The target was the cupin type-1 domain of the probable oxalate decarboxylase ARB_04859 from Arthroderma benhamiae. Its binding site was a largely hydrophobic β-sheet face, bordered by loops and the N-terminal segment. The starting design was an 86-residue minibinder that laid six strands across this site. All structures and binding effects described here were predicted computationally, and none was measured.

Target sequence: FHISNAPEIQVPGGGGTIQVVDSKNFPVSKTIACAVVRLKPGGMRELHWHPTAEEWLYFHSGNARATVYIGGGLARTFDFTAGDAGVFPDNSGHYIENTSETEELIYLELYKADRVADVSLSQWLALTPSDIAAAAINVPIEVIE

Starting binder sequence: RRRRVRVIELDYDYDEDDGSYSYLYLYVYEDDDGNTLVTVYYYYYDGGDEEYTFIYFLFTPDDIYIRRIVYDSDGDVYSLFRRFRR

Structure prediction before any mutation:
């Protein structure tokens, strides 16, 4: 099974690309899924979470900052550089940003699951009725697009 | 010149209820030509069957190559190969 020209998934807002290998495009992949993420200088992987699996990270190149939101109103912010590894617990919200002004951030995501599944803030807002979304973040409804 | 190999244990998981276990390792090798090979090793045992997964990420100055190889308990081998420009 080979996929030579699969399209890249764009990070919302145009900040980078995500390339996924999971059971959708490699059916024998039942126990682990992976992705390569590239963020442009100053780019960000927006706030999201993974309802089905913990996320393990390996940073190949670049510089990153991430915040992980732990239940009970707690959060921890970490800086990462090339060669670092990390883990985000399942159902813990997080974002990852490229903190370099000049270098691309490239990192790997690994999940002990057959598919990469995530829920992003922009997706969540887009699927929520606009008046509820506007009320939840206390902005005029026109800001929610 | 420098070459290095790093071994990173990302996870070990054991389920006492059914005796299944898994472990997830990274092997990072860098060469003198600016290439980095990251090998992801995932082993899973469900109490009867086992599965070995190797995912190779080859980062060169120009390209990223991904090869995934899965060995199942029957000895079957499955492979995926991709190339991405940097």

Each trial introduced mutations into the current lead, the best binder up to that point. Trial 1 applied T36→V, S79→Y and L80→Y to the starting design, and the set was predicted to be tolerated, without gain. Binder V36 rested against target H60 as threonine had. In strand 6, Y79 made a firmer contact with target F1, while Y80 kept target V21 and F26 but lost I3. The starting design remained the current lead.

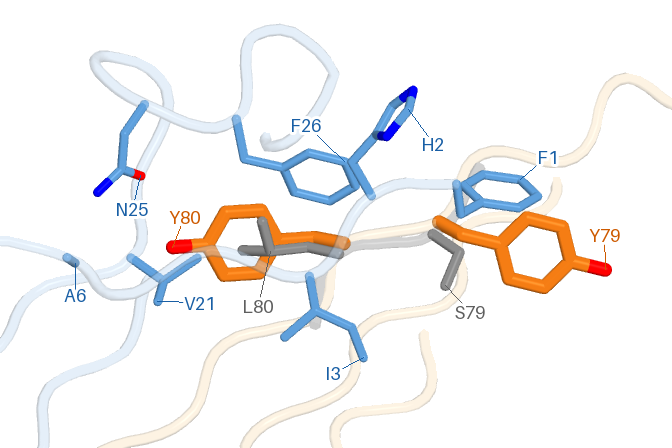
L80→Y and S79→Y are shown with old side chains in gray, new ones in orange, and target residues including F1, I3, V21 and F26 in blue. Here and below, any dashes link polar atoms that lie close in one sampled model; the discussion ignores those that don't recur across predictions.

Trial 2 combined I64→R, V70→T and L80→I, and predicted affinity decreased. Originally, binder I64 had contacted target I106, V70 had met target F26 and V28, and L80 had met target I3, V21 and F26. The variant could not be placed reliably, so its contacts were unknown. Introducing charge and polarity at two hydrophobic contacts was a plausible cause, and the set was discarded.

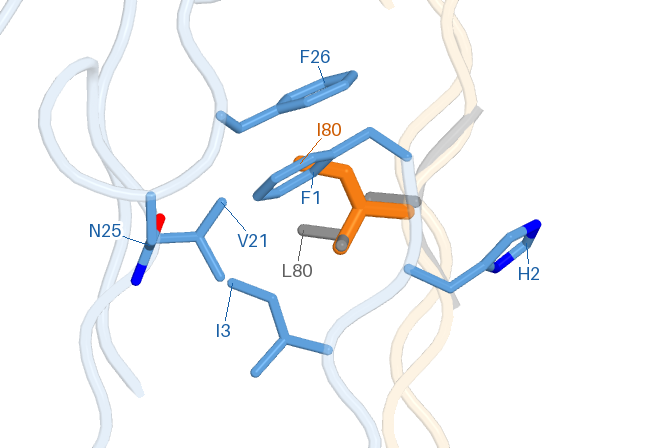
L80→I is shown near target I3, V21 and F26, with the variant superimposed on the earlier design's pose.

In trial 3, S22→D, T36→E and V70→I were together expected to enhance affinity. Binder S22 in strand 2 had only grazed target K112, whereas D22 formed a salt bridge with it. In strand 3, T36 had simply rested on target H60, but the longer E36 lay against both Y58 and H60 of the target and hydrogen-bonded to each. Binder I70 kept the contacts with target F26 and V28. Elsewhere, binder R86 gained a hydrogen bond to target H60, and binder L24 lost contact with target L110. The two carboxylates appeared well matched to their partners, although no mutation was isolated. This variant became the current lead.

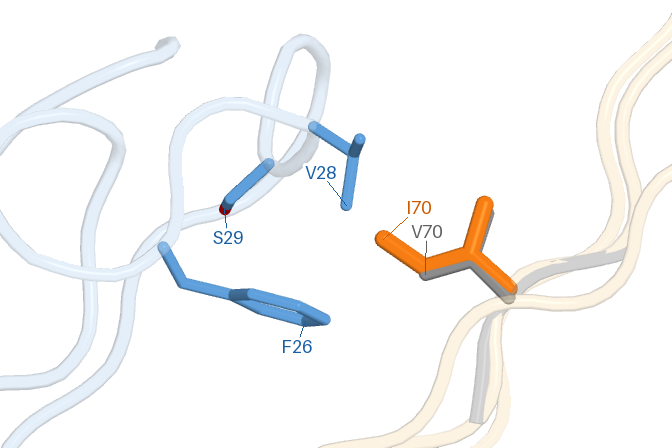
V70→I is shown beside target F26, V28 and S29.

Trial 4 made the single mutation R68→M in strand 5, and predicted affinity increased greatly. The arginine had lain against target F26 and I32, with hydrogen bonds to target S29 and the I32 backbone. Methionine gave up those bonds and settled against target V21 and F26. Binder I55 and F57 gained contacts with target I32 and L110, respectively, while binder L10 lost a backbone hydrogen bond to target W56. A flexible nonpolar side chain probably suited this hydrophobic patch because it avoided the cost of partly burying a charge, which the hydrogen bonds may not have repaid. M68 was carried forward.

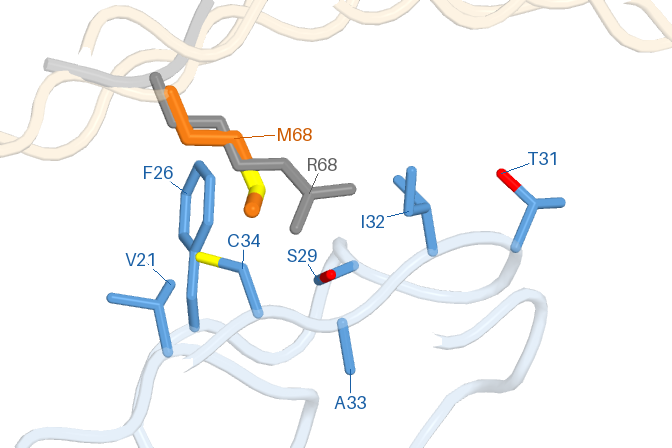
R68→M is shown among target V21, F26, S29 and I32.

Trial 5 tested R82→Q in strand 6, which left predicted affinity about the same. Arginine had only brushed target A6 and N25, and glutamine sat more closely against A6. That small contact apparently added little, and the current lead was retained.

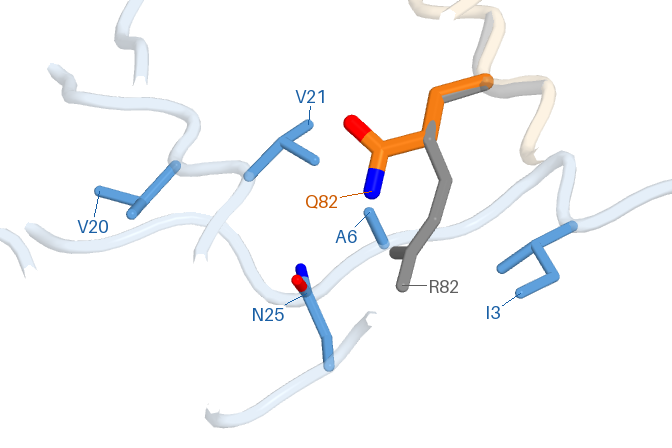
R82→Q is shown near target A6, V21 and N25.

R85→P, in trial 6, was predicted to be neutral. Both residues at this strand 6 position made a backbone hydrogen bond to target R38, which suggested that the arginine side chain was dispensable. The current lead did not change.

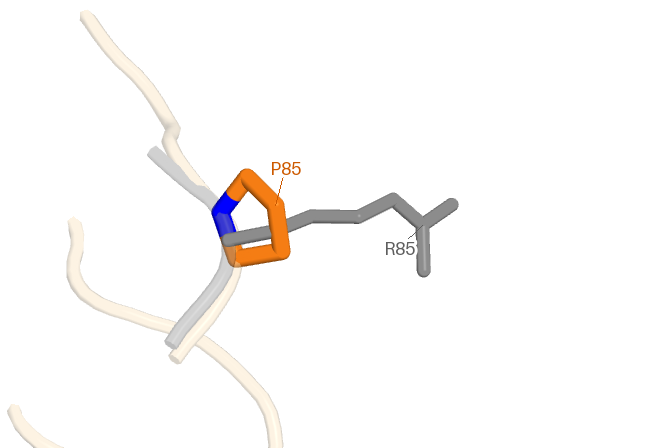
R85→P is shown with no target residue close enough to be drawn.

Trial 7 combined R1→G, L80→F, R82→Q and R85→P, and the variant was predicted to bind better. Binder L80 had contacted target V21 and F26, and the larger F80 ring also reached target S4, N5 and A6. Binder Q82 lay against target N5 and A6 and hydrogen-bonded to the A6 backbone. Binder P85 kept the backbone bond to target R38, binder F84 gained a contact with target V36, and position 1 had no stable contact before or after. Fuller coverage of the target's N-terminal segment was a likely explanation. Q82 and P85 had each been neutral alone, but F80 was not tested alone, so the gain belonged to the set. All four mutations entered the current lead.

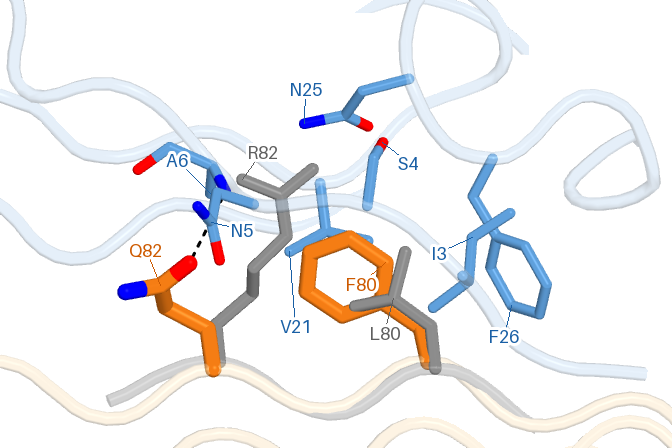
L80→F and R82→Q are shown with target S4, N5, A6, V21 and F26.

Trial 8 introduced R2→L, Y41→D and F80→L, with little change in predicted affinity. Binder positions 2 and 41 had no persistent target contact in either form. Returning to L80 removed the contacts with target S4, N5 and A6, and binder Q82 lost its bond to the target A6 backbone. Binder E36 and F59 also lost some packing, while L10 regained its backbone bond to target W56. The neutral result cautioned against crediting F80 alone for the preceding gain. The current lead was kept.

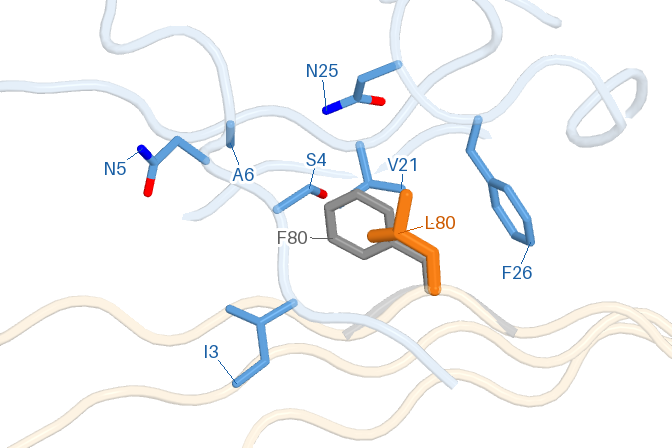
F80→L is shown with target S4, N5, A6, V21 and F26.

Trial 9 examined R2→L alone, and it was predicted to be tolerated. Neither side chain at this binder loop position engaged the target steadily. Contacts of binder I8 with target Y58 and of binder D11 with target K112 loosened without evident cost. The mutation was not adopted.

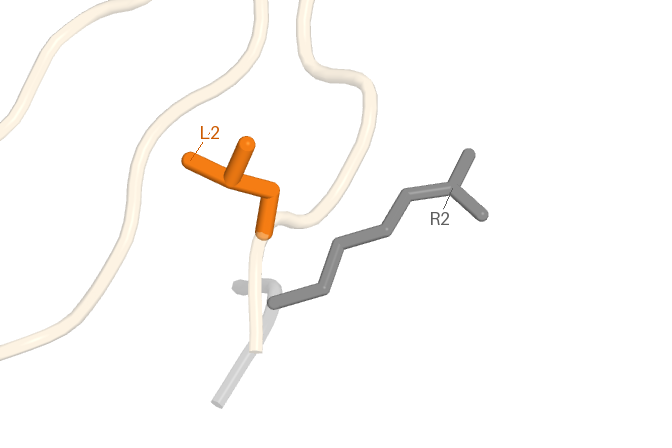
R2→L is shown with no target residue near enough to appear.

In trial 10, V28→Y, S79→R, F80→N and P85→L were predicted to destabilize the complex. Binder V28 had fitted against target Y58, but the bulkier tyrosine scarcely touched it. Binder N80 retained only target F26 from the patch that phenylalanine had covered. Position 79 stayed marginal, and L85 preserved the backbone bond to target R38. Binder E36 also lost its hold on target Y58, and F59 lost target L108. Poorer packing around target Y58, the polar residue at binder position 80, or both could have been responsible. The variant was dropped.

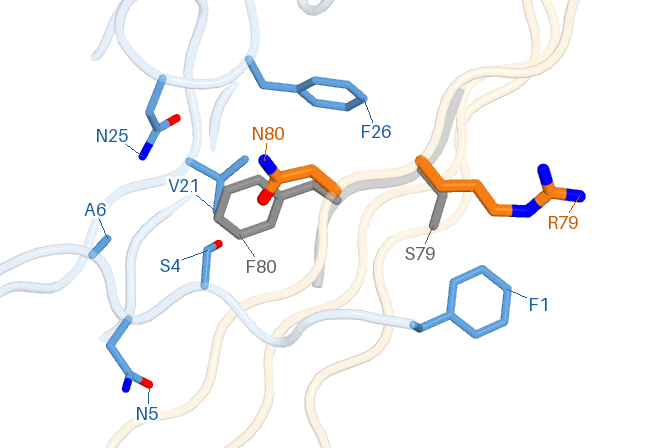
F80→N and S79→R are shown near target F1, A6, V21 and F26.

Trial 11 made D11→L, E36→L, F59→L and R86→M, a set predicted to be severely damaging. In strand 1, L11 still contacted target W56 but could not replace the aspartate's salt bridge to target K112. Binder L36 touched target H60 without the glutamate's hydrogen bonds to Y58 and H60, and M86 lost the arginine's bonds to target R38 and H60. In strand 4, L59 kept target H60 but no longer reached I106 or L108. A new contact between binder I64 and target V36 evidently did not compensate. Polar bonds and hydrophobic packing were lost together, so their shares could not be separated, and the current lead stood.

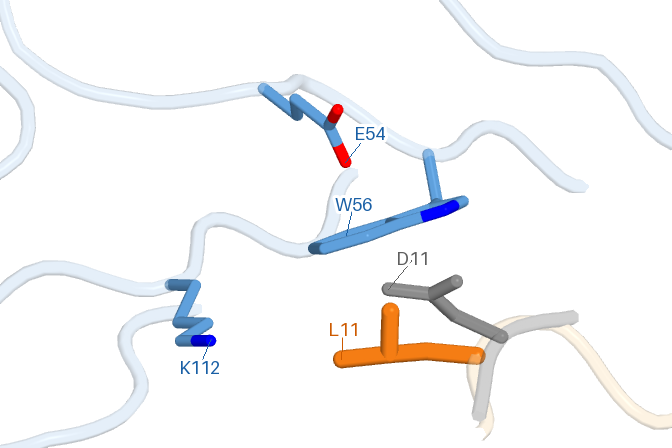
D11→L is shown with target E54, W56 and K112.

The trial 12 variant, carrying D11→V, E36→D and E51→N, was predicted to bind worse. Valine at binder position 11 removed a like-charge approach to target E54, but also the salt bridge to target K112. The shorter D36 still hydrogen-bonded to target H60 but fell short of Y58, and binder R86 lost its own bond to target H60. Binder N51 preserved the hydrogen bond to target T31, making positions 11 and 36 the likelier sources of the decline. None of these mutations was kept.

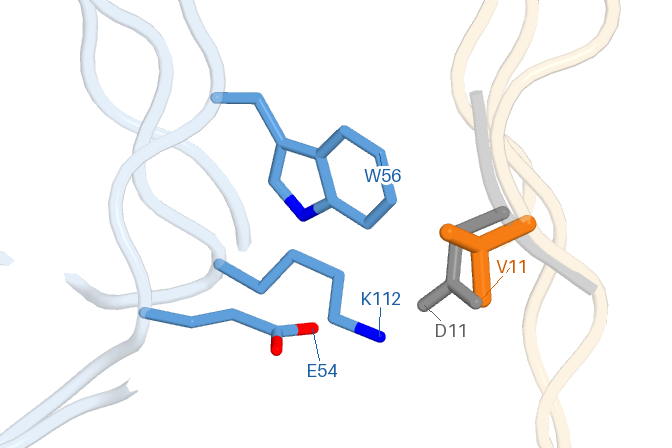
D11→V is shown beside target E54, W56 and K112.

Trial 13 combined V40→L, I66→L and Y78→S, which were expected to reduce affinity. Binder L40 still met target L110, while L66 kept target V21 but lost V36. Binder S78 remained against target F26 and V28, although serine offered much less surface than an aromatic ring. Binder D11 and D22 no longer packed against target K112, nor I8 against target Y58, while M68 and F80 gained target I32 and N25, respectively. Thinner hydrophobic coverage at positions 66 and 78 may have contributed, and the set was rejected.

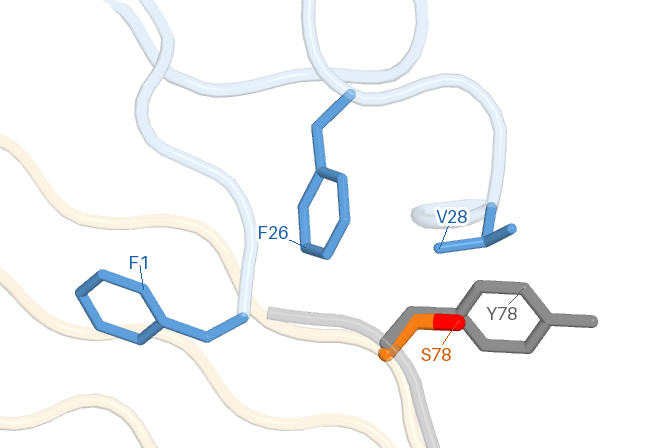
Y78→S is shown with target F1, F26 and V28.

With D11→E, E36→L, F57→L and R86→Q in trial 14, predicted affinity decreased sharply. Binder E11 preserved the salt bridge to target K112 and added a hydrogen bond to target W56. In contrast, L36 lost the hydrogen bonds to target Y58 and H60, and Q86 lost those to target R38 and H60. Binder F57 had spanned target C34, V36, L108 and L110 in the middle of the sheet, whereas leucine reached only L108. Binder D22, V38 and I55 lost contacts too, although S79 gained some with target F1 and H2. Like trial 11, this variant paired E36→L with the loss of a strand 4 phenylalanine and of R86, so no single cause could be assigned. It was not carried forward.

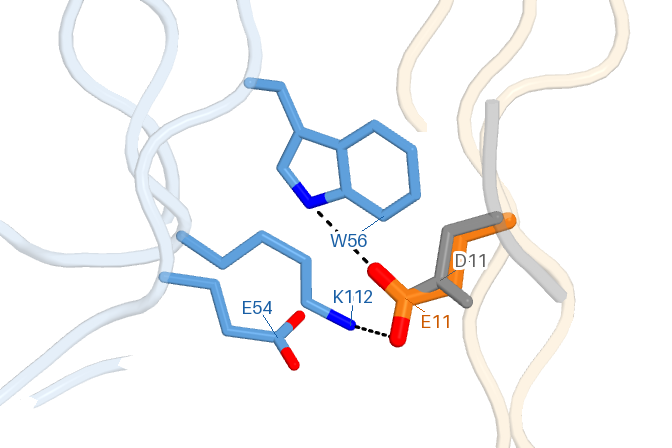
D11→E is shown near target E54, W56 and K112.

Trial 15 tested S79→Y, F84→T and R86→L, and the variant was predicted to bind about as well as the current lead. Binder position 79 remained peripheral. T84 gave up target V36 but touched target E8 and hydrogen-bonded to target Q19, while L86 lost the bonds to target R38 and H60. Either the arginine's bonds mattered little or the threonine's new contacts offset their loss. The current lead was unchanged.

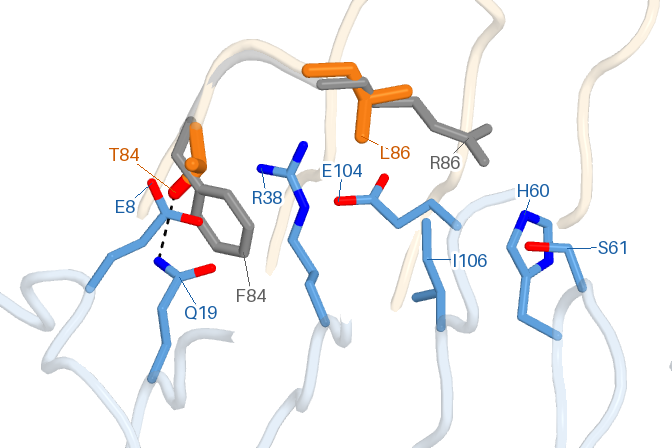
F84→T and R86→L are shown with target E8, Q19, R38, H60 and I106.

F54→Y, in trial 16, was expected to have little effect on affinity. Although it lay in strand 4 between interface residues, position 54 made no lasting target contact with either ring, consistent with the alternating direction of side chains along a strand. Binder I8 lost contact with target Y58 at no apparent cost, and the mutation was set aside.

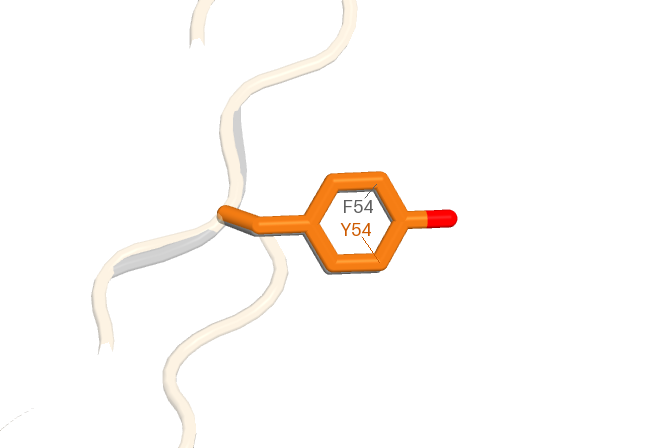
F54→Y is shown with no target residue close enough to be drawn.

Trial 17 introduced D63→Y in strand 5, and predicted affinity was essentially unchanged. Neither residue made a stable contact with the target, so the added aromatic surface apparently went unused. The current lead kept D63.

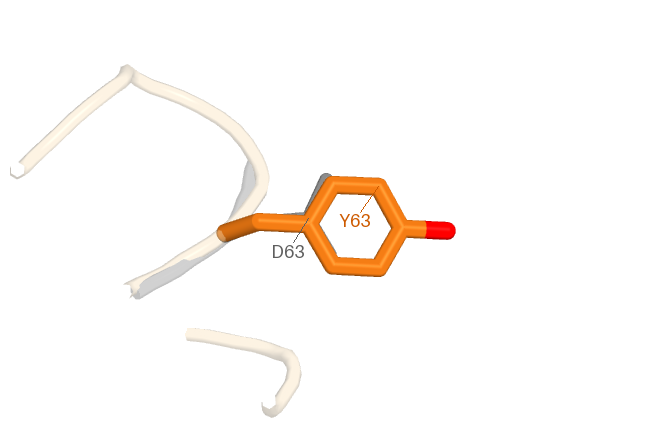
D63→Y is shown with no target residue near enough to appear.

In trial 18, L26→E, I55→Q and F59→Q were predicted to destabilize the complex strongly. Binder L26 had contacted target Y58, I55 had covered target I32 and C34, and F59 had covered target H60, I106 and L108. No reliable binding arrangement emerged for the variant. Charged and polar side chains were probably costly to bury against this largely nonpolar face, and the set was discarded.

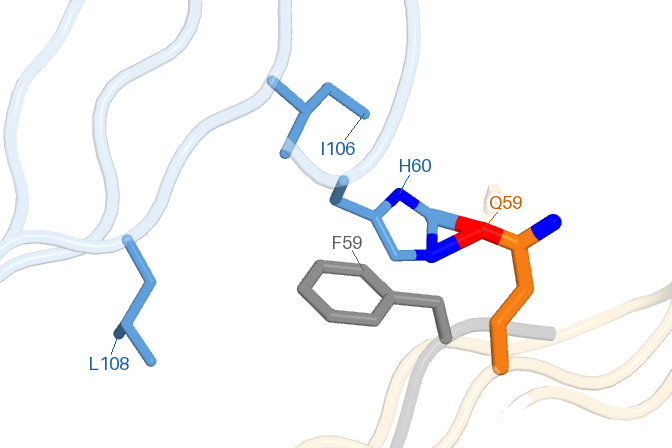
F59→Q is shown with target H60, I106 and L108.

Trial 19 combined Y78→F, F80→W and P85→A, which were predicted to be tolerated. Binder F78 kept target F26 and V28, suggesting that the tyrosine hydroxyl was unnecessary. W80 retained target S4, V21 and F26 and exchanged N5 and A6 for N25, while binder A85 preserved the backbone bond to target R38. With no gain, the current lead was retained.

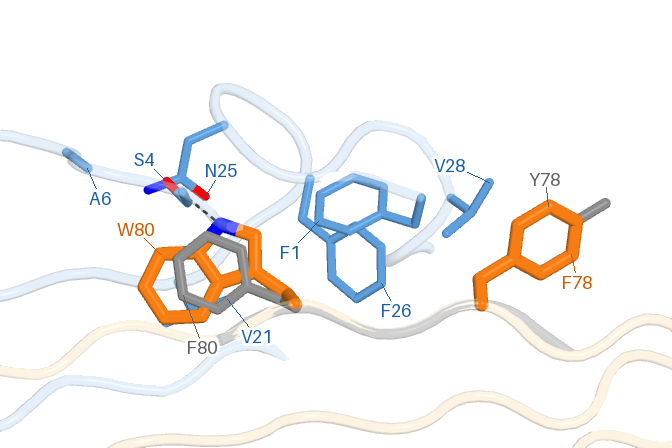
F80→W and Y78→F are shown with target S4, V21, N25, F26 and V28.

The best design overall was the trial 7 variant, which differed from the start by R1→G, S22→D, T36→E, R68→M, V70→I, L80→F, R82→Q and R85→P. It was predicted to bind far better than the starting design, and its interface was modelled with confidence.

Final binder sequence: GRRRVRVIELDYDYDEDDGSYDYLYLYVYEDDDGNELVTVYYYYYDGGDEEYTFIYFLFTPDDIYIRMIIYDSDGDVYSFFQRFPR

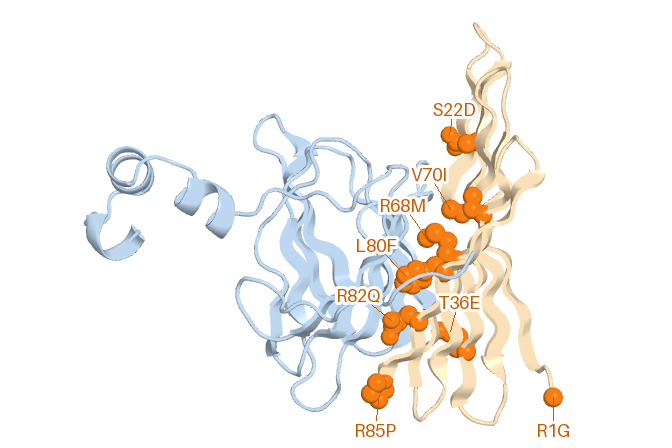
The whole final complex is shown with the target in pale blue, the binder in pale orange, and side chains that differ from the start as orange spheres.

Taken together, the predictions favored a continuous hydrophobic binder surface. Binder I55, F57 and F59 covered the target sheet around C34, V36, I106, L108 and L110, with aliphatic residues at binder positions 24, 26, 28 and 38 against target W56 and Y58. Around target V21, F26 and V28, they favored nonpolar residues at binder positions 66, 68 and 70, an aromatic ring at 78, and leucine or an aromatic residue at 80. Methionine in place of arginine at 68 was the only mutation predicted to be advantageous on its own.

At the edge of this surface, the predictions favored acidic residues at binder positions 11 and 22 beside target K112, and a glutamate at 36 long enough to reach both Y58 and H60 of the target. These preferences were inferred from combined mutations. Binder positions 2, 54, 63, 82 and 85 each accepted a single substitution with little predicted effect. The changes to avoid, judged mostly from sets of mutations, were placing charged or polar side chains on the hydrophobic patches, shrinking the aromatic residues at binder positions 57, 59 and 78, and removing the carboxylate contacts with target K112, Y58 and H60.